An antibody Fv against a VapC family toxin

The surface covered by this antibody was mostly helical, a mixture of hydrophobic and charged side chains on a type II toxin-antitoxin system VapC family toxin from Bacillota. Every structure and binding effect we will discuss was computed, and none was measured.

The target sequence was: MRYMLDTNMCIYAQKNNTNVINAIKEHWQEGLCISSITLAELEYGVQASVNVNKNTIALAKFLTIVDVLPFDDGAAIEYGKICADLRKKVHR

The starting Fv was: VH: EVKLLESGGGLVQPGGSLKLSCAASGFTFTDYSMNWVRQAPGKGLEWIGEIVGEKGFTNYTPSLKDKFIISRDNAKNTLYLQMIKVRSEDTALYYCVREDFAEKDIDSWGQGTLVTVSA VL: QAVVTQESALTTSPGETVTLTCRSSTGAIGYGQVANWVQEKPDHLFTGLIGGTIDRFPGVPARFSGSLIGDKAALTITGAQTEDEAIYFCALIIKRRVVFGGGTKLTVL

The two are predicted to dock like this:
Amino acid sequence: MRYMLDTNMCIYAQKNNTNVINAIKEHWQEGLCISSITLAELEYGVQASVNVNKNTIALAKFLTIVDVLPFDDGAAIEYGKICADLRKKVHR
Amino acid sequence: EVKLLESGGGLVQPGGSLKLSCAASGFTFTDYSMNWVRQAPGKGLEWIGEIVGEKGFTNYTPSLKDKFIISRDNAKNTLYLQMIKVRSEDTALYYCVREDFAEKDIDSWGQGTLVTVSA
Amino acid sequence: QAVVTQESALTTSPGETVTLTCRSSTGAIGYGQVANWVQEKPDHLFTGLIGGTIDRFPGVPARFSGSLIGDKAALTITGAQTEDEAIYFCALIIKRRVVFGGGTKLTVL
């Protein structure tokens, strides 16, 4: 697994953005992955969306293209740092 | 109109090799992933593999990866399947199948070309 | 290793509604797995029907629809016709592979 996609790239891929899809095809041999934390963010976005059913299918299509890395000790440490920072910024 | 026409099938002896072709027309060939699928007599469908993107990255059913080589010639709008050291169980109809990479749609099938492996 | 399970055979009558199902051994369809439905008629004539689990391809009759029912994909024929007698394969797209089910033979009386 060579390339890790961030949440924004995943969203653009699900909307069939031409540039993102072409970049995915270009790196297909190296492999593409997302963290389980990114997956959790994408799943939240689907459930919070106006078109839950449509976005569920779009996410399913995208998940056929990428591997989801397991949440391990290193990912847990990084997730903790990110969540603490986001909690301070997104207080509503 | 999307058209996929397989050719190059025929009789081949065990241990021989054979190269199948699929001529594509009616669409922008380089925009699509292409697949090979086979159906042995009296059997269901078996996915052999795909070739993705203009650069031609391939994926195969793991048990078949040493038996087949998928390639494409984008200038000729042609998909290929090289069969290596064929066995009697490779007797089948071989289909060229188009795939939309982003939508994950397997939408168009050729009519197939028959490969017969006979001792 | 994914195994795709379909009913081996179903029988219906003209005008009836029939539903074919497709199950993955590796999890719920609609979560990292996408179904396609393809029809095989005599003499090995294959026609794509449904992609993206729910989307009917252009030119496919409106009586064919794809859906999710629980953790399975479903192909529903609303008002079956005699020409719908065929074998229907579910193709699961999972990561970098396509896995076919064994096919459902639909008989229309």

HC and LC mark the binder's heavy and light chains, each numbered sequentially rather than by an antibody scheme. Initially, HC Val52, Phe57 and Phe101, along with LC Arg96, surrounded target Trp28. The light chain also lay across target Ile57, Ala60, Lys61 and Thr64, while HC Glu103 and LC Asp55 formed salt bridges with target Lys61. Each variant was compared with the parent sequence, meaning the best design up to that point.

Modeling suggested that, with HC p.Val52Ile, p.Phe57Pro and p.Lys104Leu, the binder lost a great deal of affinity. The valine had touched target Trp28, the phenylalanine Glu26, Trp28 and Gln29, and the lysine Ile65. No reliable pose emerged for the variant. Proline may have strained CDR-H2, but we could not separate the three mutations.

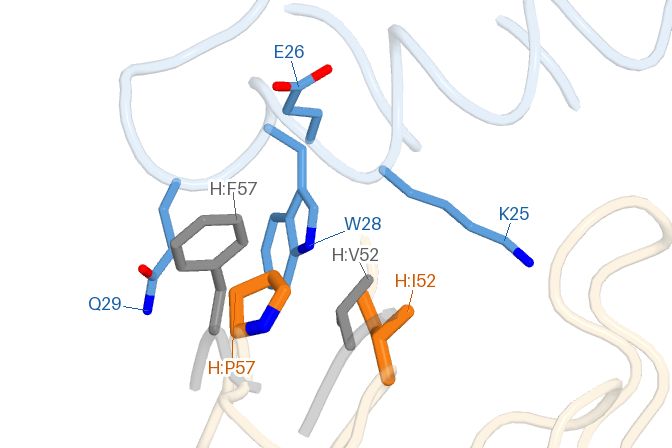
HC p.Phe57Pro and p.Val52Ile near target Lys25, Glu26, Trp28 and Gln29, with old side chains gray, new ones orange and target residues blue. Each close-up shows one of several predicted models, with close polar atoms joined by dashes; the discussion ignores those that don't recur across predictions.

For HC p.Phe57Gly and p.Lys104Ala with LC p.Phe57Leu, the predicted outcome was essentially unchanged affinity. HC Gly57 only grazed target Trp28 and Gln29, although HC Asn59 now packed against Trp28. HC Ala104 gave up target Ile65 and just brushed Lys61, and LC position 57 made no consistent contact either way. The HC Phe57 ring thus looked dispensable, but the parent stayed.

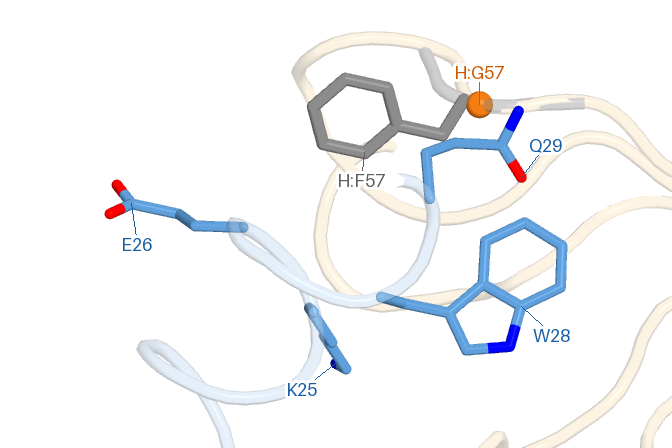
HC p.Phe57Gly beside target Glu26, Trp28 and Gln29.

The variant carrying HC p.Val52Ile, p.Phe57Ser and p.Ala102Pro was expected to bind far more weakly. These positions had contacted target Trp28, its neighbors and Ile21, and their replacements could not be placed with confidence. Both variants containing HC Ile52 had fared badly, hinting at limited room beside Trp28, though each also introduced a proline.

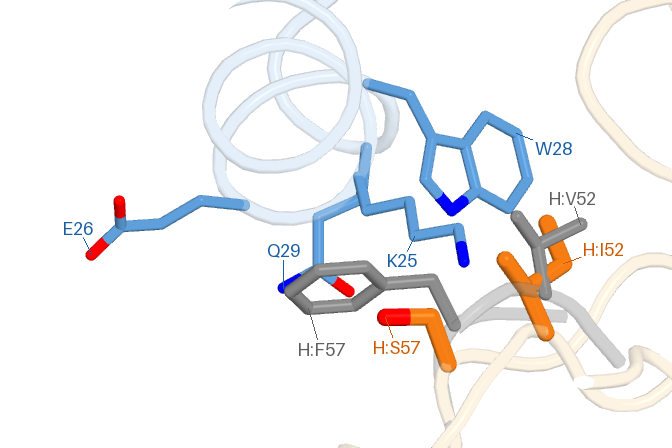
HC p.Phe57Ser and p.Val52Ile beside target Glu26, Trp28 and Gln29.

With HC p.Phe101Ile alone, the binder likely ranked far below the parent in affinity. This CDR-H3 phenylalanine had spanned target Ile21, Ile24, Lys25 and Trp28. Isoleucine kept the hydrophobic character with a shorter reach, which was apparently insufficient in this sequence, though the pose was too uncertain to show why.

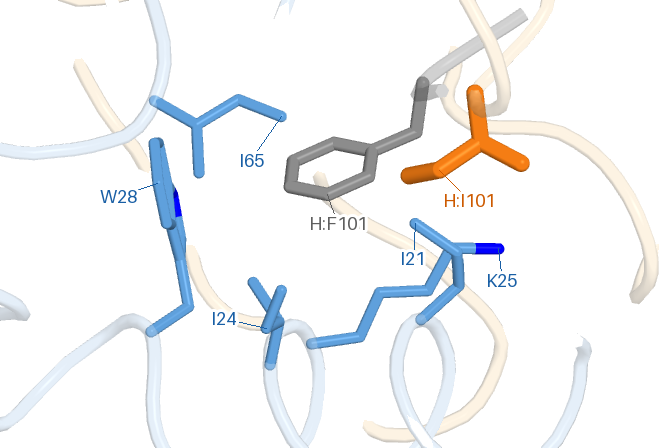
HC p.Phe101Ile, laid onto the parent's pose, with target Ile21, Ile24, Lys25 and Trp28.

Upon HC p.Phe101Tyr, modeling suggested, the binder lost affinity. The ring remained, but it now carried a hydroxyl toward the largely nonpolar patch that phenylalanine had covered. Burying that group without a hydrogen-bond partner could be costly, although no dependable pose was available to check this.

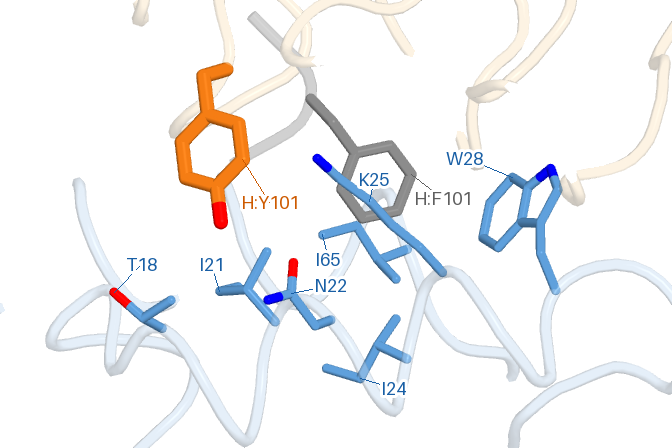
HC p.Phe101Tyr, laid onto the parent's pose, with target Ile21, Ile24, Lys25 and Trp28.

For HC p.Ala102Thr with LC p.Gly52Asn, the prediction was a large loss of affinity. The alanine had rested on target Ile21, and the glycine had lightly touched target Ile57 and Lys61. Both replacements added bulk and polarity close to the target. Crowding was plausible, but the complex was too uncertain to locate it.

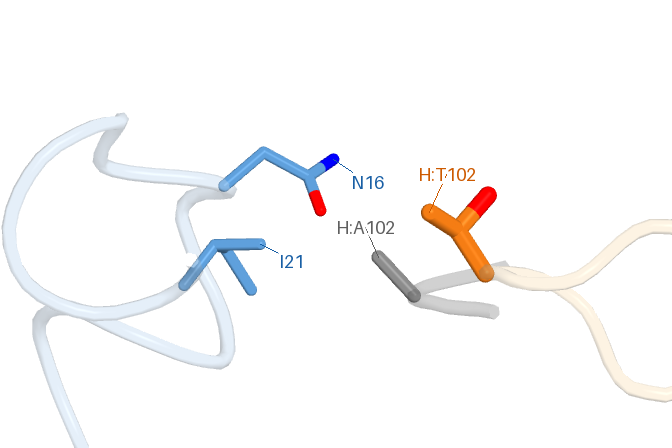
HC p.Ala102Thr near target Asn16 and Ile21.

A variant combining HC p.Lys104Val with LC p.Gly52Ala and p.Arg96Ser was expected to lose affinity. It shortened two long side chains, the lysine on target Ile65 and the arginine on target Trp28, and added a methyl group near target Ile57 and Lys61. Serine could hardly cover a tryptophan as arginine can, but without a trustworthy pose the cause stayed open.

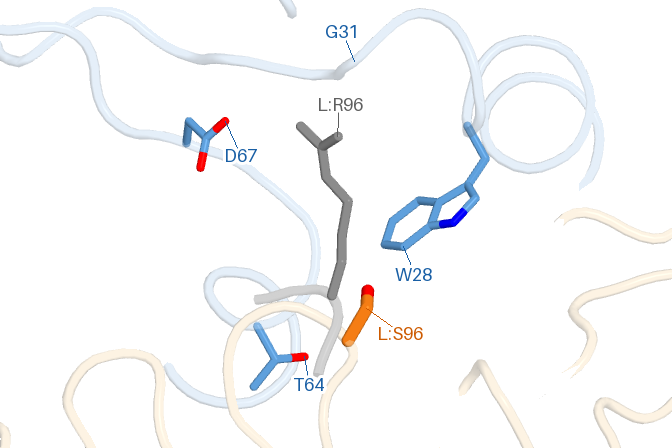
LC p.Arg96Ser with target Trp28, Gly31, Thr64 and Asp67.

With HC p.Phe57Ala, the binder likely ranked above the parent in affinity. Where phenylalanine had covered target Glu26, Trp28 and Gln29, alanine packed only against Trp28. Meanwhile, HC Glu50 gained a hydrogen bond and packing with Trp28, and HC Val52 reached target Lys25. Removing the ring seemed to let CDR-H2 settle closer, with the methyl keeping a contact that glycine had scarcely made. This became the parent sequence.

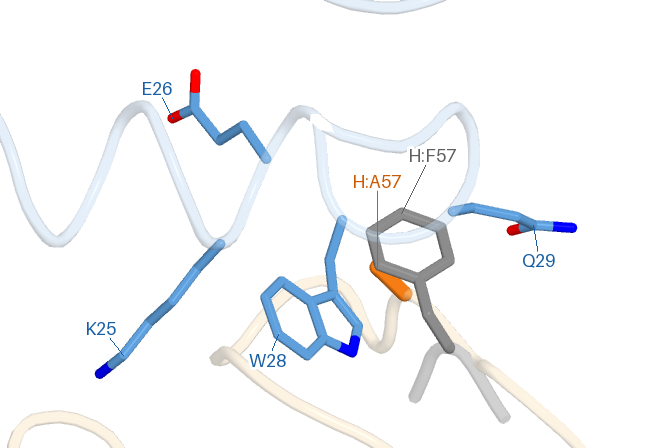
HC p.Phe57Ala beside target Lys25, Glu26, Trp28 and Gln29.

Modeling suggested that HC p.Ala57Thr and p.Ala102Met, together with LC p.Gln33Tyr, weakened binding. HC position 57 shifted from target Trp28 to Gln29, and HC Glu50 lost its hydrogen bond. The methionine reached target Ile21, Ile24 and Ile65, while HC Phe101 left the first two for Ile65, as though displaced. The LC tyrosine only skimmed target Ala60. New hydrophobic contacts had apparently come at the expense of existing ones.

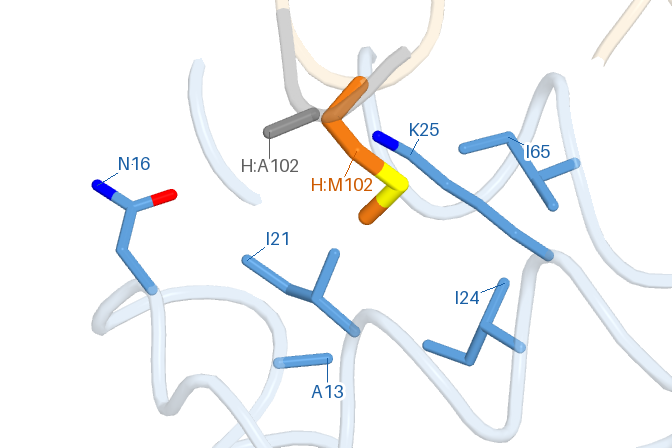
HC p.Ala102Met with target Asn16, Ile21, Ile24 and Ile65.

For LC p.Gly30Tyr, the predicted outcome was about the same affinity. Glycine had hardly touched target Thr56 and Ala60, whereas tyrosine packed against Thr56. HC Thr58 gained a backbone hydrogen bond to target Gln29, but LC Val34 lost target Thr64. The changes may have offset one another, and the mutation was not kept.

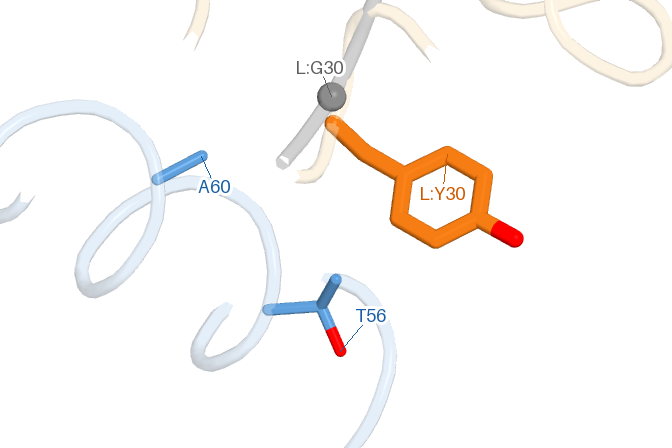
LC p.Gly30Tyr near target Thr56 and Ala60.

The variant with HC p.Phe29Val and p.Asp31Glu plus LC p.Gly32Gln was expected to gain affinity. In CDR-L1, glutamine packed against target Leu63, which glycine had only grazed, although LC Val34 lost target Thr64. HC Glu31 came just within reach of target Lys25, a complementary charge, and HC position 29 stayed out of steady contact. The glutamine offered the most visible explanation, but it was never tested alone. All three mutations entered the parent sequence.

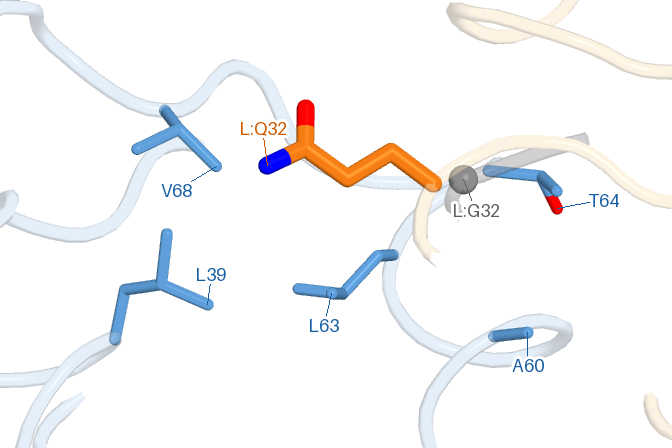
LC p.Gly32Gln with target Leu39, Ala60, Leu63 and Thr64.

With LC p.Ile54Asp, p.Ile94Val and p.Arg96Gln, the binder likely fell below the parent in affinity. Aspartate still met target Ile57, placing a charge against a hydrophobic side chain, and position 94 remained marginal at target Thr64. Glutamine preserved arginine's packing and hydrogen bond with target Trp28, but lost Ile65 and the backbone bond to Thr64. The heavy chain gained backbone hydrogen bonds to target Lys25 and Glu26, yet HC Glu50 lost its packing on Trp28 and HC Phe101 moved from Ile21 to Ile65.

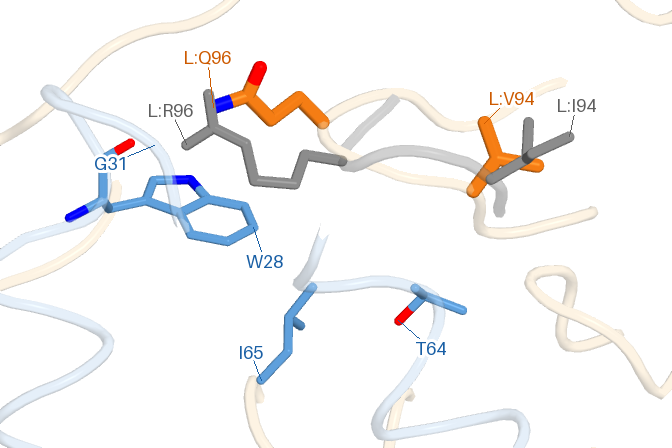
LC p.Arg96Gln and p.Ile94Val with target Trp28, Thr64 and Ile65.

Modeling suggested that, upon LC p.Asp55Tyr, the binder retained its affinity. In this parent the aspartate made only a faint contact with target Lys61, and tyrosine leaned on target Ile57 instead. Trading a weak charge interaction for some packing seemed an even exchange, so the aspartate stayed.

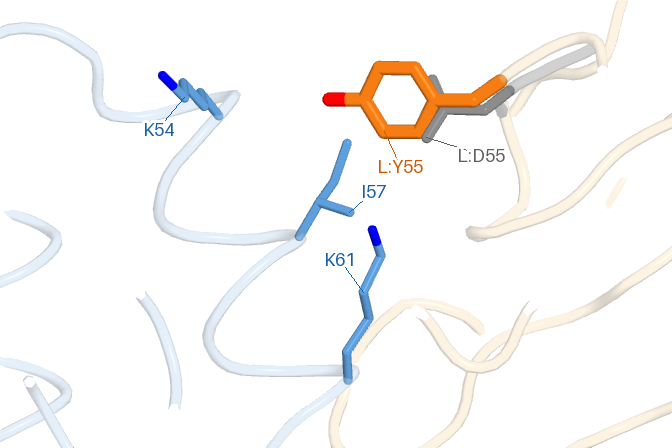
LC p.Asp55Tyr near target Lys54, Ile57 and Lys61.

For HC p.Phe101Ser with LC p.Ile93Val, the prediction was a steep drop in affinity. Serine removed the hydrophobic bulk facing target Ile21, Ile24, Lys25 and Trp28, while valine trimmed the side chain on target Thr64. The serine was the more drastic change, but no convincing pose emerged and neither mutation was isolated.

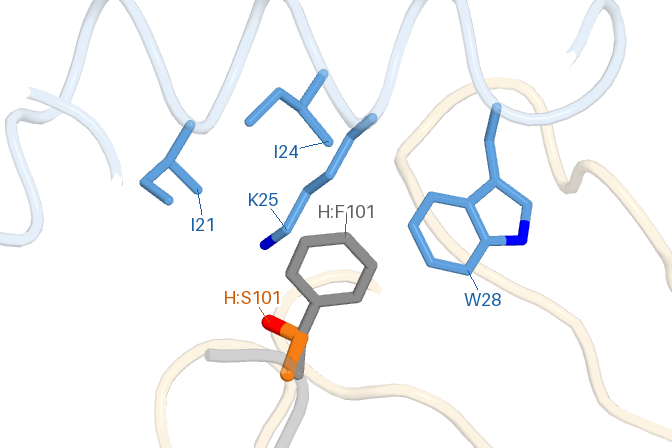
HC p.Phe101Ser with target Ile21, Ile24, Lys25 and Trp28.

The HC p.Gly53Met variant was expected to bind much more weakly. Methionine packed against target Lys25, which glycine had merely brushed, but HC Glu50 lost both its interactions with target Trp28, and HC Phe101 slid from Ile21 to Ile65. New contacts from LC Lys95 to target Val66 and Asp67 did not compensate. The added side chain appeared to wedge the heavy chain out of position.

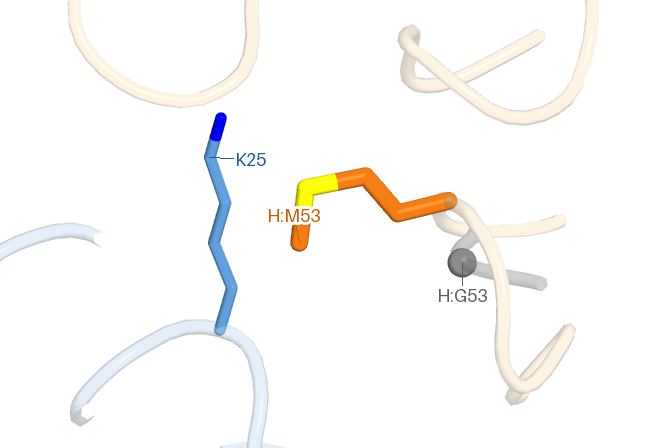
HC p.Gly53Met beside target Lys25, with the parent laid onto the variant's pose.

With HC p.Phe101Ile and LC p.Phe57Leu, the binder likely ranked above the parent in affinity, and both mutations were kept. Isoleucine held target Lys25 and Trp28 but gave up Ile21 and Ile24. HC Ala102 gained target Asn16, LC framework residue Leu68 gained target Ile57, and HC Lys104 lost Ile65. LC Leu57 still made no steady contact. The same isoleucine had been very unfavorable in the starting sequence, so the intervening mutations, the LC leucine or both presumably changed how it fitted. The contacts did not settle which.

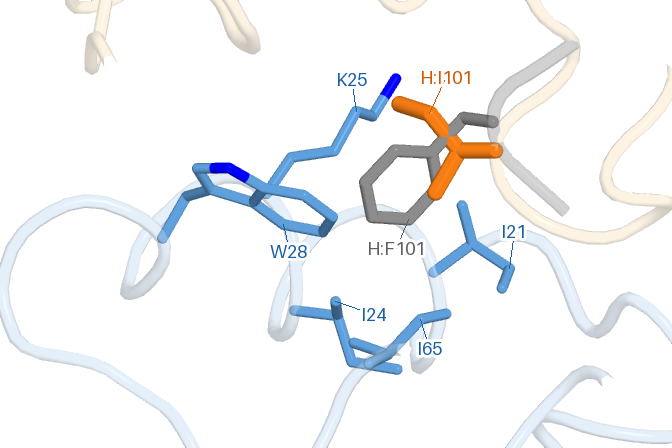
HC p.Phe101Ile with target Ile21, Ile24, Lys25, Trp28 and Ile65.

That variant was the best overall, with a confidently modeled interface and predicted binding far stronger than at the start. It carried HC p.Phe29Val, p.Asp31Glu, p.Phe57Ala and p.Phe101Ile, and LC p.Gly32Gln and p.Phe57Leu.

Its sequence was: VH: EVKLLESGGGLVQPGGSLKLSCAASGFTVTEYSMNWVRQAPGKGLEWIGEIVGEKGATNYTPSLKDKFIISRDNAKNTLYLQMIKVRSEDTALYYCVREDIAEKDIDSWGQGTLVTVSA VL: QAVVTQESALTTSPGETVTLTCRSSTGAIGYQQVANWVQEKPDHLFTGLIGGTIDRLPGVPARFSGSLIGDKAALTITGAQTEDEAIYFCALIIKRRVVFGGGTKLTVL

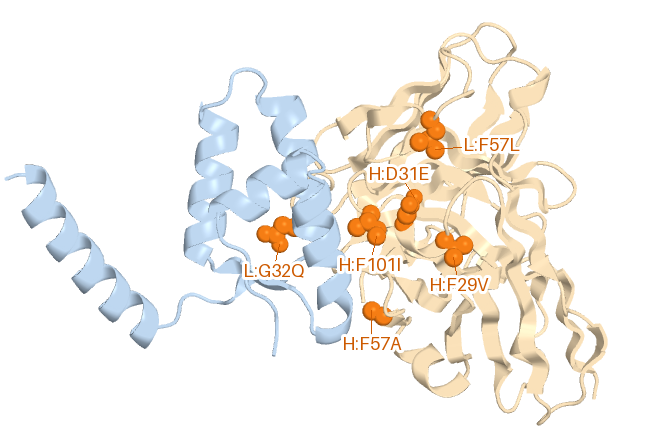
The whole final complex, with the target pale blue, the binder pale orange and side chains differing from the start as orange spheres.

So what did this target want? The predictions favored a close fit around target Trp28, with a hydrogen bond from HC Glu50, compact side chains at HC Val52 and Ala57, and the long LC Arg96 alongside. They favored a nonpolar residue at HC position 101, phenylalanine or isoleucine depending on the surrounding sequence, next to a small HC Ala102.

Along the other helix, the favored design placed LC Ile54 and Leu68 on target Ile57, LC Gln32 on Leu63 and LC Ile93 on Thr64, which also made backbone hydrogen bonds with CDR-L3. Acidic HC Glu103 and LC Asp55 paired with target Lys61, although the aspartate was replaceable, and HC Lys55 paired with target Glu26.

The clearest things to avoid were bulk at HC Gly53 and a hydroxyl at HC position 101. With less certainty, because the mutations came in groups, the predictions disfavored prolines in these heavy-chain loops, enlarging HC Val52, HC Ala102 or LC Gly52, and shortening LC Arg96. Extra contacts were not favored when they loosened the hold on target Trp28.